Client: How does a binder grip a surface crowded with acidic side chains, yet broken by a hydrophobic patch and an arginine? That is the problem posed by this site on an ANTAR domain protein from Treponema.

Target: MDSILIVSNTGSTLQIISRLLQAQSFSRVATVQNSCEGRRCLLEADFDLIIIDAPLGNEYGDDFALHAAETTSAGIILIAPCDRLDDMNLIVEDAGIFVVPKPLSADFFYQSVKLLTASRKRVMKLQNENEKLQHKMQEVRLIDRAKCILIQYLKMTEPQAHRYIEKQAMDLRQSRVVTAENILRTYER

Starting design, an 88-residue minibinder: SDIRKLIRKFLRLVRRARFALENAGRDADDPDAAAAADAELQEEAAEALKAAEFLLDGGLVDDDENRRHLISARDELREILREFERRQ

Folding the sequences together gives this model.
Amino acid sequence: MDSILIVSNTGSTLQIISRLLQAQSFSRVATVQNSCEGRRCLLEADFDLIIIDAPLGNEYGDDFALHAAETTSAGIILIAPCDRLDDMNLIVEDAGIFVVPKPLSADFFYQSVKLLTASRKRVMKLQNENEKLQHKMQEVRLIDRAKCILIQYLKMTEPQAHRYIEKQAMDLRQSRVVTAENILRTYER
Amino acid sequence: SDIRKLIRKFLRLVRRARFALENAGRDADDPDAAAAADAELQEEAAEALKAAEFLLDGGLVDDDENRRHLISARDELREILREFERRQ
């Protein structure tokens, strides 16, 4: 957990949040006062944690929290007054947004940040593994398309097309993916 | 569930409408645009109230938790519409 975005239009709440976060070693803390600035920050940088102190100036803040959940992989804390917490939890329950009541409990807020940090590390590990698998699947699909071209146009069997791609990759000292791309460029134009 | 999604839509509308009512004197922008936005919220609230009443009166919500939330949304929408009327 290295970078945090705080969206709050209330200076006193911001000071409380900043004090509570000082015990945790974050490398970057960005602070904005409204959802418009918040949306701009999300376009310009990635954040590990987003903290939203509702209500905001031009909107309550639940719509911004939902936007952030849809467009980032950050952990999201929505700080909201306690009088309608059940309703707020229902509004955001499917988006993975964690709701924290006001007035802030230092212990509850601190533990909420620790829990989200730990949970996010596990989610990021799974996402990185998923991205690697998707990349490998794309490579397999490219190679399979190239094999289909060799079978269709050069009348190779599948094992012949397979060995052809391997040999060309070895002979030209390039990956099988690059070899497959060259075959596709030749015939799919 | 479709009912749960609808309840979420109504509760978000309640949040938007309550925010607009609580901040009516603090609009920094065009008053005509604010009045048009309030009229649109009022129309949405009226439509949502009709839907909530239809579902509750028809006994179409079996789940106790969903029914409780829908009753809460209905009551909030009624109060919001009364408050919009008071301002006019």
């Amino acid at each position: 957990m290295d970078s945090i975005l705080i969206v709050s239009n209330t200076g006193s709440t911001l000071q409380i949040i900043s004090r509570l976060l000082q015990a945790q070693s974050f490398s970057r803390v960005a602070t904005v006062q409204n959802s418009c600035e918040g949306r701009r920050c999300l376009l310009e940088a990635d954040f590990d944690l987003i903290i939203i102190d509702a209500p905001l100036g031009n909107e309550y803040g639940d719509d911004f929290a939902l936007h952030a959940a849809e467009t980032t992989s950050a952990g999201i804390i929505l700080i909201a007054p306690c009088d309608r917490l059940d309703d707020m939890n229902l509004i955001v329950e499917d988006a993975g947004i964690f709701v924290v009541p006001k007035p802030l409990s230092a212990d509850f807020f601190y533990q909420s940040v620790k829990l989200l940090t730990a949970s996010r590390k596990r989610v990021m590990k799974l996402q990185n593994e998923n991205e690697k698998l998707q990349h490998k699947m794309q490579e397999v699909r490219l190679i399979d398309r190239a094999k289909c071209i060799l079978i269709q146009y050069l009348k190779m069997t599948e094992p012949q097309a397979h060995r052809y791609i391997e040999k060309q990759a070895m002979d030209l000292r390039q990956s099988r993916v690059v070899t497959a791309e060259n075959i596709l460029r030749t015939y799919e134009r | 569930s479709d009912i749960r999604k609808l309840i979420r839509k109504f509760l978000r509308l309640v949040r938007r409408a309550r925010f607009a009512l609580e901040n009516a004197g603090r609009d920094a922008d065009d008053p005509d645009a604010a009045a048009a936005a309030d009229a649109e919220l009022q129309e949405e609230a009226a439509e949502a109230l009709k839907a909530a009443e239809f579902l509750l009166d028809g006994g179409l919500v079996d789940d106790d938790e969903n029914r409780r939330h829908l009753i809460s949304a209905r009551d909030e929408l009624r109060e919001i519409l009364r408050e919009f009327e008071r301002r006019q």

Consultant: The structures and binding effects here all come from computer prediction, not measurement. The binder's first helix supplies most of the starting interface. Its Arg4, Arg8 and Arg12 pair with the target's Glu93, Asp94 and Asp63, while its Leu11 lies against the hydrophobic Leu90 and Ile91. Farther along, binder Arg15 sits near the target's Arg84, and binder Phe19 rests on the target loop around Asn58.

Client: What happens with Arg15 to Asn in the first helix, together with Asp27 to Asn in a loop?

Consultant: Predicted affinity rises sharply, and this candidate becomes the best design so far. Arg15 lies against the target's Tyr60, Met88 and Arg84, putting like charges close together. The neutral Asn15 still touches Tyr60 and hydrogen-bonds to the target's Asp62 and Arg84, since an amide can both donate and accept. Position 27 makes no lasting contact either way, so Asn15 is the likelier cause, though the substitutions are not separated.

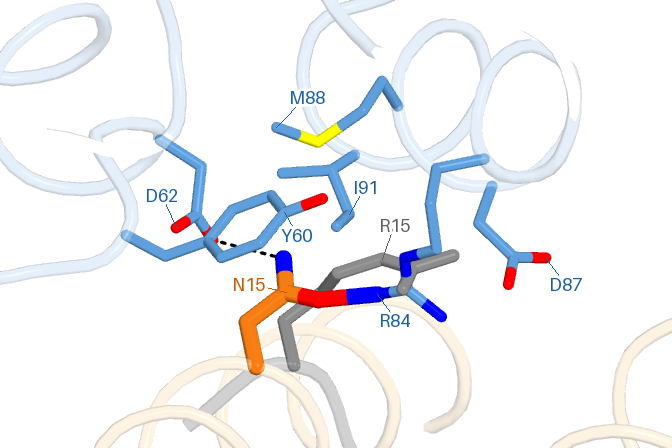
Arg15 to Asn, with the old side chain in gray, the new one in orange and target residues, including Tyr60, Asp62 and Arg84, in blue. Here and below, any dashes link polar atoms that lie close in one sampled model; the text goes by what most predictions agree on, which may be fewer bonds.

Client: And Ala37 to Arg, in the second helix?

Consultant: Predicted affinity is essentially unchanged. Neither side chain holds on to the target. A salt bridge appears between binder Arg16 and target Asp63 without evident benefit, and Ala37 stays.

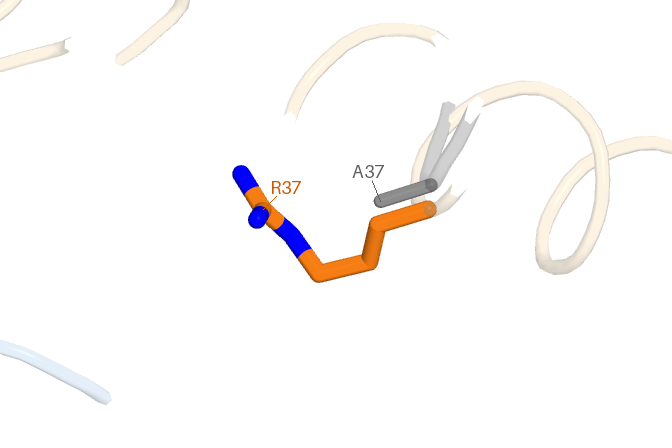
Ala37 to Arg, with no target residue near enough to be drawn.

Client: How about Arg8 to Lys with Leu77 to Phe?

Consultant: That is a much poorer predicted binder, and both are dropped. No reliable bound arrangement emerges, so there are no new contacts to read. Arg8 normally pairs with the target's Glu93 and Asp94, touches Leu90 and Ile91, and hydrogen-bonds to the Leu90 backbone. Leu77, in the binder's third helix, has no regular target contact, but a bulkier ring could disturb the fold. This candidate cannot tell us which is responsible.

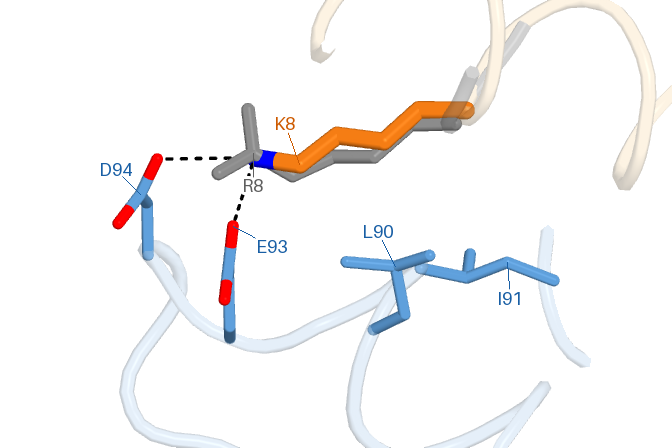
Arg8 to Lys beside the target's Leu90, Ile91, Glu93 and Asp94.

Client: What about Lys9 to Arg in the first helix, plus Arg26 to Val in a loop?

Consultant: The pair leaves predicted affinity about level and is not kept. Neither position engages the target consistently, before or after.

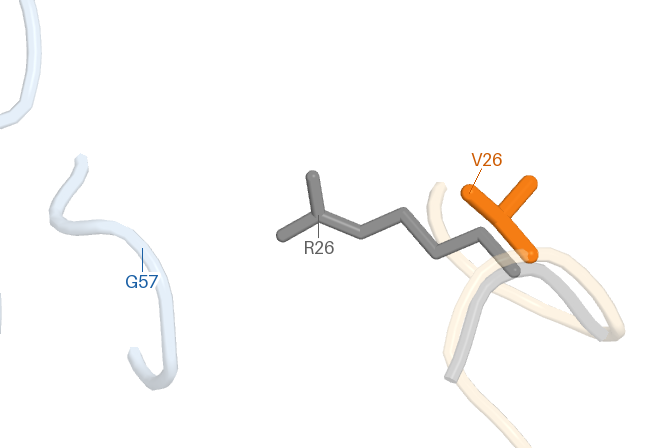
Arg26 to Val near the target's Gly57.

Client: Suppose we take Arg18 to Glu, in the first helix.

Consultant: Predicted affinity falls, so Arg18 remains. The arginine has no persistent contact, whereas Glu18 forms a salt bridge with the target's Arg84. That looks attractive and does not explain the loss. One possibility is that extra negative charge suits this largely acidic site poorly.

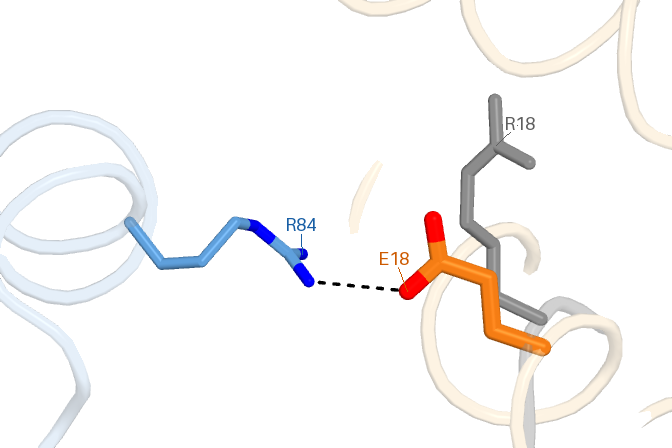
Arg18 to Glu beside the target's Arg84.

Client: What comes of combining Asp2 to Arg, Arg8 to Lys, Arg26 to Val and Asp30 to Ser?

Consultant: They make a better predicted binder, and all four carry forward in the best design so far. Lys8 keeps the salt bridges to the target's Glu93 and Asp94, while giving up the Ile91 contact and the hydrogen bond to the Leu90 backbone. Val26 grazes the target's Gly57, and binder Asn27 now hydrogen-bonds to the backbone of target Asn58. Positions 2 and 30 remain out of steady contact.

No single substitution earns the credit, although the net shift toward positive charge may suit the acidic surface. Since lysine is tolerated here, Phe77 becomes the stronger suspect in the earlier pairing.

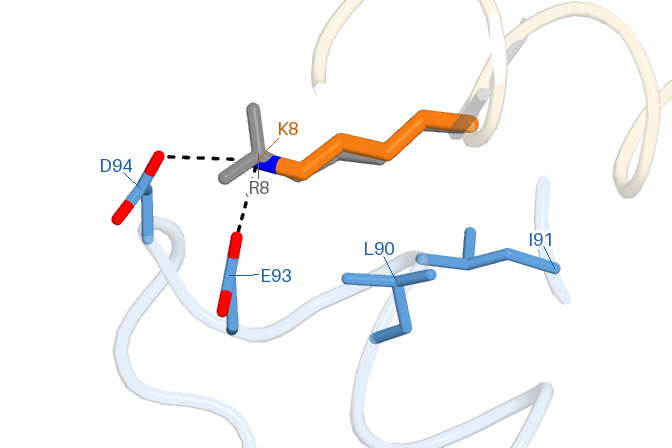
Arg8 to Lys with the target's Leu90, Ile91, Glu93 and Asp94.

Client: How do Asn15 to Ala and Phe19 to Leu fare together?

Consultant: Predicted affinity falls, and neither is adopted. Ala15 still touches the target's Tyr60, but a methyl group cannot hydrogen-bond to Asp62 or Arg84. Leu19 keeps the target's Asn58 and Glu59, trading Gly57 for Pro55. Binder Asn27 also loses its bond to that loop. A new salt bridge from binder Glu76 to target Arg84 apparently does not compensate.

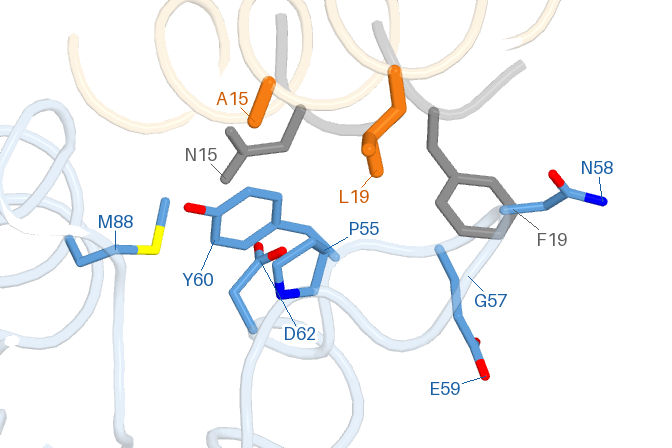
Asn15 to Ala and Phe19 to Leu among target residues including Pro55, Asn58, Glu59, Tyr60 and Asp62.

Client: And Phe19 to Leu alone?

Consultant: This too is a poorer predicted binder, so Phe19 stays. The ring covers the target's Gly57, Asn58 and Glu59, while leucine settles against Pro55, Glu59 and Tyr60. Binder Asn15 loses its hydrogen bond to target Asp62, and binder Arg12 leaves target Leu66, suggesting that the branched side chain seats the helix differently. Because leucine is costly by itself, the previous loss cannot simply be assigned to Ala15.

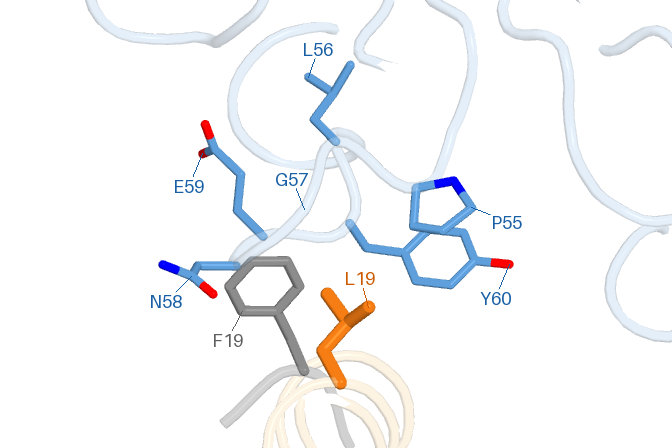
Phe19 to Leu against the target loop from Pro55 to Tyr60.

Client: What does Lys8 to Asn do?

Consultant: Predicted affinity falls steeply, and lysine is retained. The binder no longer finds a dependable placement on the target. Asparagine is short and uncharged, so it presumably cannot replace either lysine's salt bridges to the target's Glu93 and Asp94 or its contact with Leu90.

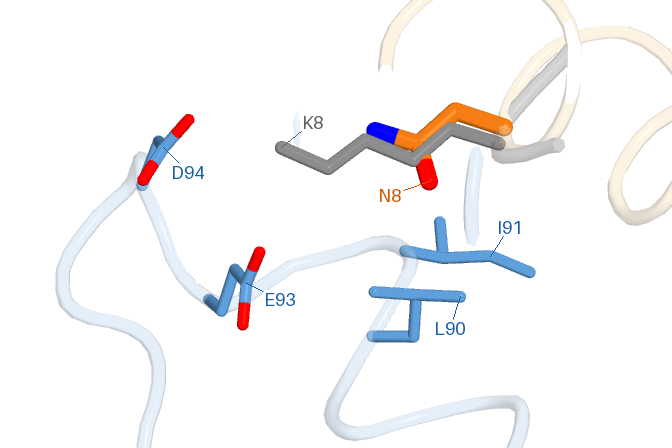
Lys8 to Asn near the target's Leu90, Ile91, Glu93 and Asp94.

Client: Consider Phe19 to Ser with His69 to Phe, the latter in the third helix.

Consultant: There is no real change in predicted affinity, and the best design so far stands. Ser19 covers less of the target loop, touching Glu59, but hydrogen-bonds to the Tyr60 backbone. Binder Asn23 gains a bond to the backbone of target Gly57, while binder Asn27 loses its own to Asn58. Phe69 touches the target's Asp86 and Leu90, as histidine does. Polar bonds may be standing in for the ring at 19, though Phe69 could also contribute.

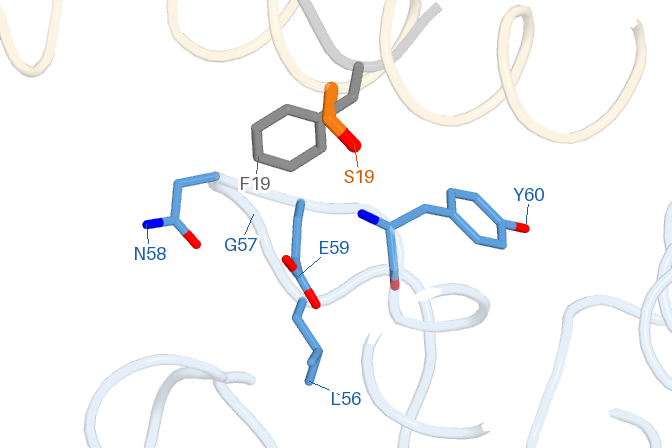
Phe19 to Ser along the target loop from Leu56 to Tyr60.

Client: What about Leu11 to Phe, Arg12 to Val, Val26 to Ile and Asn27 to Phe?

Consultant: The result is a far poorer predicted binder, and none is kept. The model cannot place it with confidence. Phe11 might crowd the target's Asp87, Leu90 and Ile91, where leucine sits. Val12 cannot reproduce arginine's salt bridge to target Asp63, and Phe27 lacks the amide suited to bonding with the target's Asn58 backbone. Any of these could matter.

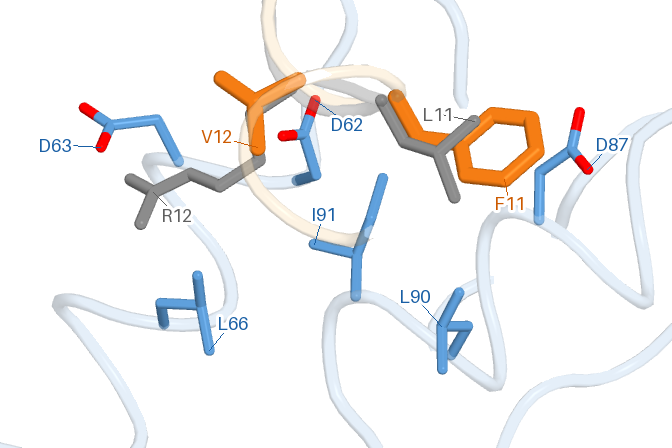
Leu11 to Phe and Arg12 to Val facing the target's Asp62, Asp63, Leu66, Asp87, Leu90 and Ile91.

Client: And Lys8 to Glu?

Consultant: Predicted affinity falls a long way, so Lys8 stays. Glutamate still touches the target's Leu90, but the salt bridges to Glu93 and Asp94 vanish, and its negative charge lies close to Asp94. Taken with the asparagine result, this points to a need for positive charge at position 8.

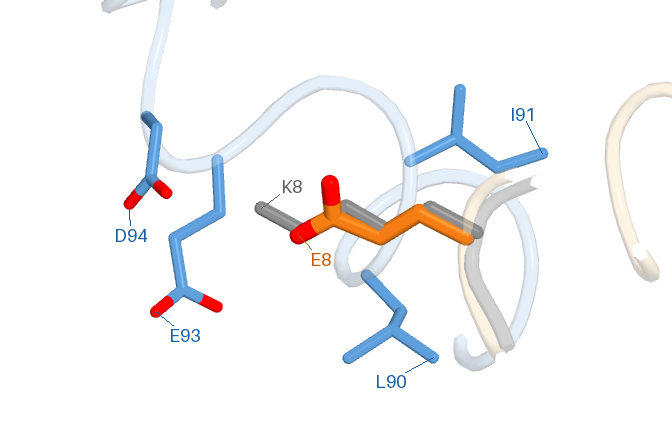
Lys8 to Glu beside the target's Leu90, Ile91, Glu93 and Asp94.

Client: How does Arg4 to Lys with Val26 to Asn turn out?

Consultant: It is a much poorer predicted binder, and both are set aside. Lys4 keeps the salt bridge to the target's Glu93 and the contact with Leu90, but lies less snugly against Glu93. Asn26 lacks valine's light touch on target Gly57. Binder Leu11 also leaves Leu90, and binder Asn27 loses its bond to target Asn58, while binder Ser72 gains one to target Asp87. The whole binder may shift, but these modest changes do not fully explain so large a loss or identify its source.

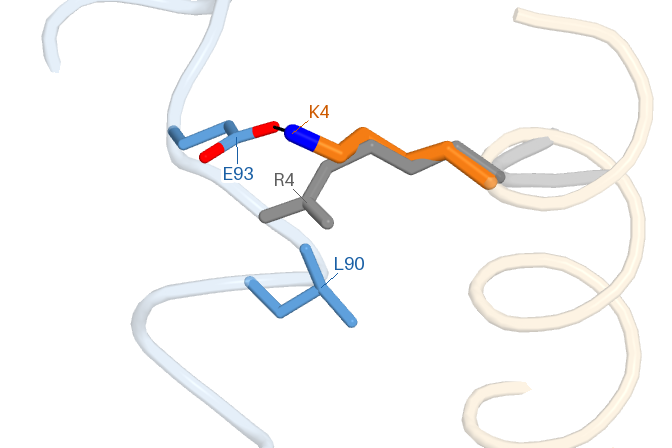
Arg4 to Lys with the target's Leu90 and Glu93.

Client: What happens with Arg12 to Met?

Consultant: Predicted affinity holds about steady, and arginine is kept. Methionine gives up the salt bridge to the target's Asp63 but lies against Asp62, Asp63, Leu66 and Ile91. A long, flexible side chain seems able to serve here without a charge.

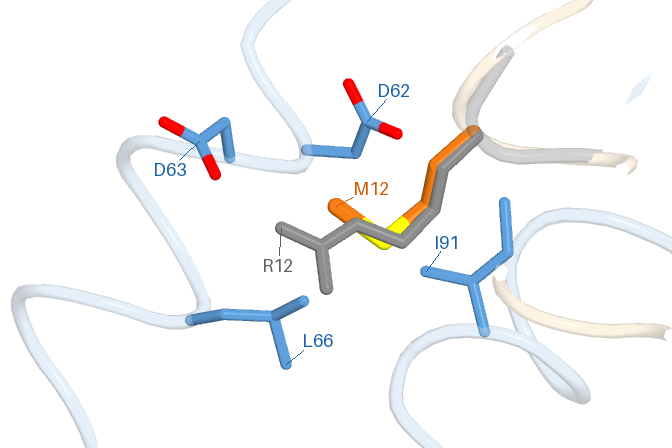
Arg12 to Met among the target's Asp62, Asp63, Leu66 and Ile91.

Client: And Leu11 to Ala?

Consultant: Predicted affinity rises, making this candidate the best design so far. Alanine gives up leucine's contact with the target's Leu90 but keeps Asp87 and Ile91, and its backbone hydrogen-bonds to Arg84. Binder Val14 now touches that arginine too, and binder Arg12 gains a salt bridge to target Asp62 while leaving Leu66. The smaller side chain probably lets the helix settle closer.

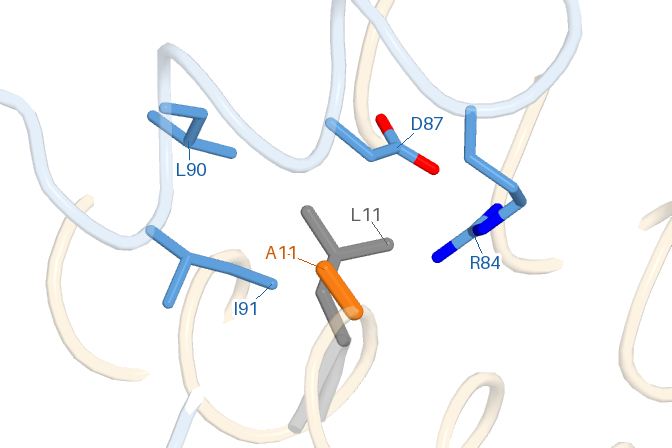
Leu11 to Ala facing the target's Arg84, Asp87, Leu90 and Ile91.

Client: What about Phe19 to Tyr with His69 to Phe?

Consultant: That gives a poorer predicted binder, so neither carries forward. Tyr19 hydrogen-bonds to the backbone of target Gly57 and lies on Asn58, Glu59 and Tyr60, while Phe69 keeps histidine's partners. However, binder Asn27 loses its bond to the target loop, binder Arg68 loses a salt bridge to target Asp86, and binder Arg18 comes up against the like-charged target Arg84. The added hydroxyl may displace the binder, though tyrosine is not tested alone.

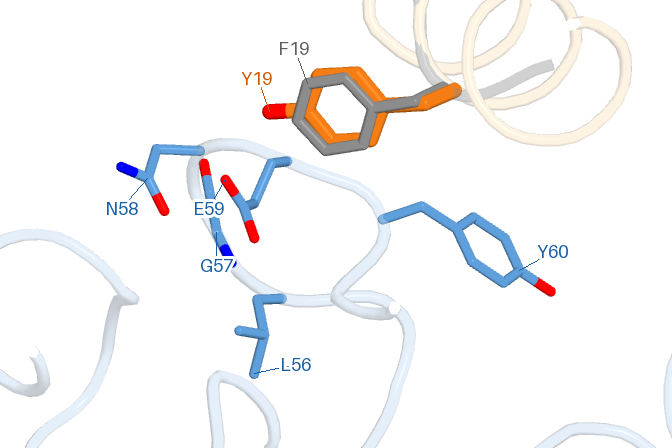
Phe19 to Tyr against the target loop from Leu56 to Tyr60.

Client: And Arg18 to Ile?

Consultant: Predicted affinity falls, and Arg18 stays. Isoleucine gains contact with the target's Arg84, but binder Asn27 loses its bond to target Asn58, and binder Arg68 and His69 both leave target Asp86. Like glutamate, isoleucine engages Arg84 and removes a positive charge, so either feature could underlie both losses.

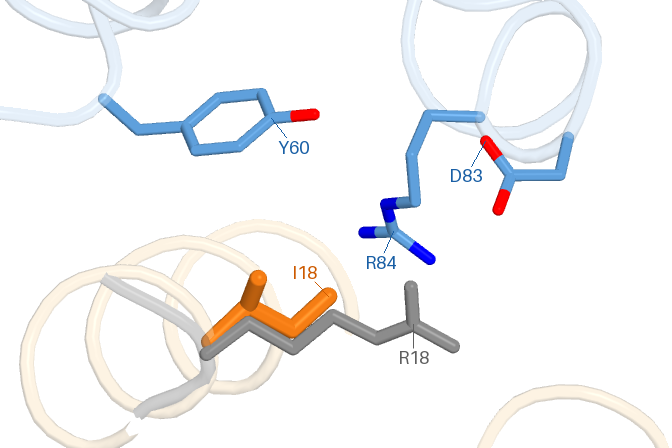
Arg18 to Ile near the target's Tyr60, Asp83 and Arg84.

Client: Which design is best overall?

Consultant: The Leu11 to Ala candidate, which also carries Arg2, Lys8, Asn15, Val26, Asn27 and Ser30. Its predicted affinity is far above that of the start, and its interface is modelled with confidence.

Final design: SRIRKLIKKFARLVNRARFALENAGVNADSPDAAAAADAELQEEAAEALKAAEFLLDGGLVDDDENRRHLISARDELREILREFERRQ

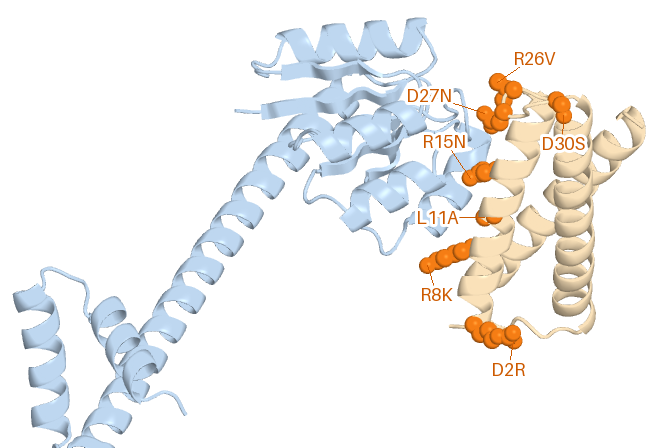
The whole final complex, with the target in pale blue, the binder in pale orange and side chains that differ from the start as orange spheres.

Client: So what does this target want from a binder?

Consultant: The predictions favor a first helix with long, positive side chains at 4 and 8, reaching past the target's Leu90 to Glu93 and Asp94. Position 8 accepts lysine or arginine, while arginine is the safer choice at 4. They favor a small alanine at 11, a long arginine or methionine at 12, and, on less isolated evidence, a neutral amide at 15 between the target's Asp62 and Arg84.

At the edges, binder Phe19 and Asn27 hold the target loop around Asn58, and binder Arg68 and His69 meet target Asp86. Serine at 19 is tolerated alongside Phe69.

The predictions argue against asparagine or glutamate at 8, leucine and probably tyrosine at 19, and glutamate or isoleucine at 18. A new contact can coincide with lower predicted affinity, so judge each substitution by what happens across the whole interface.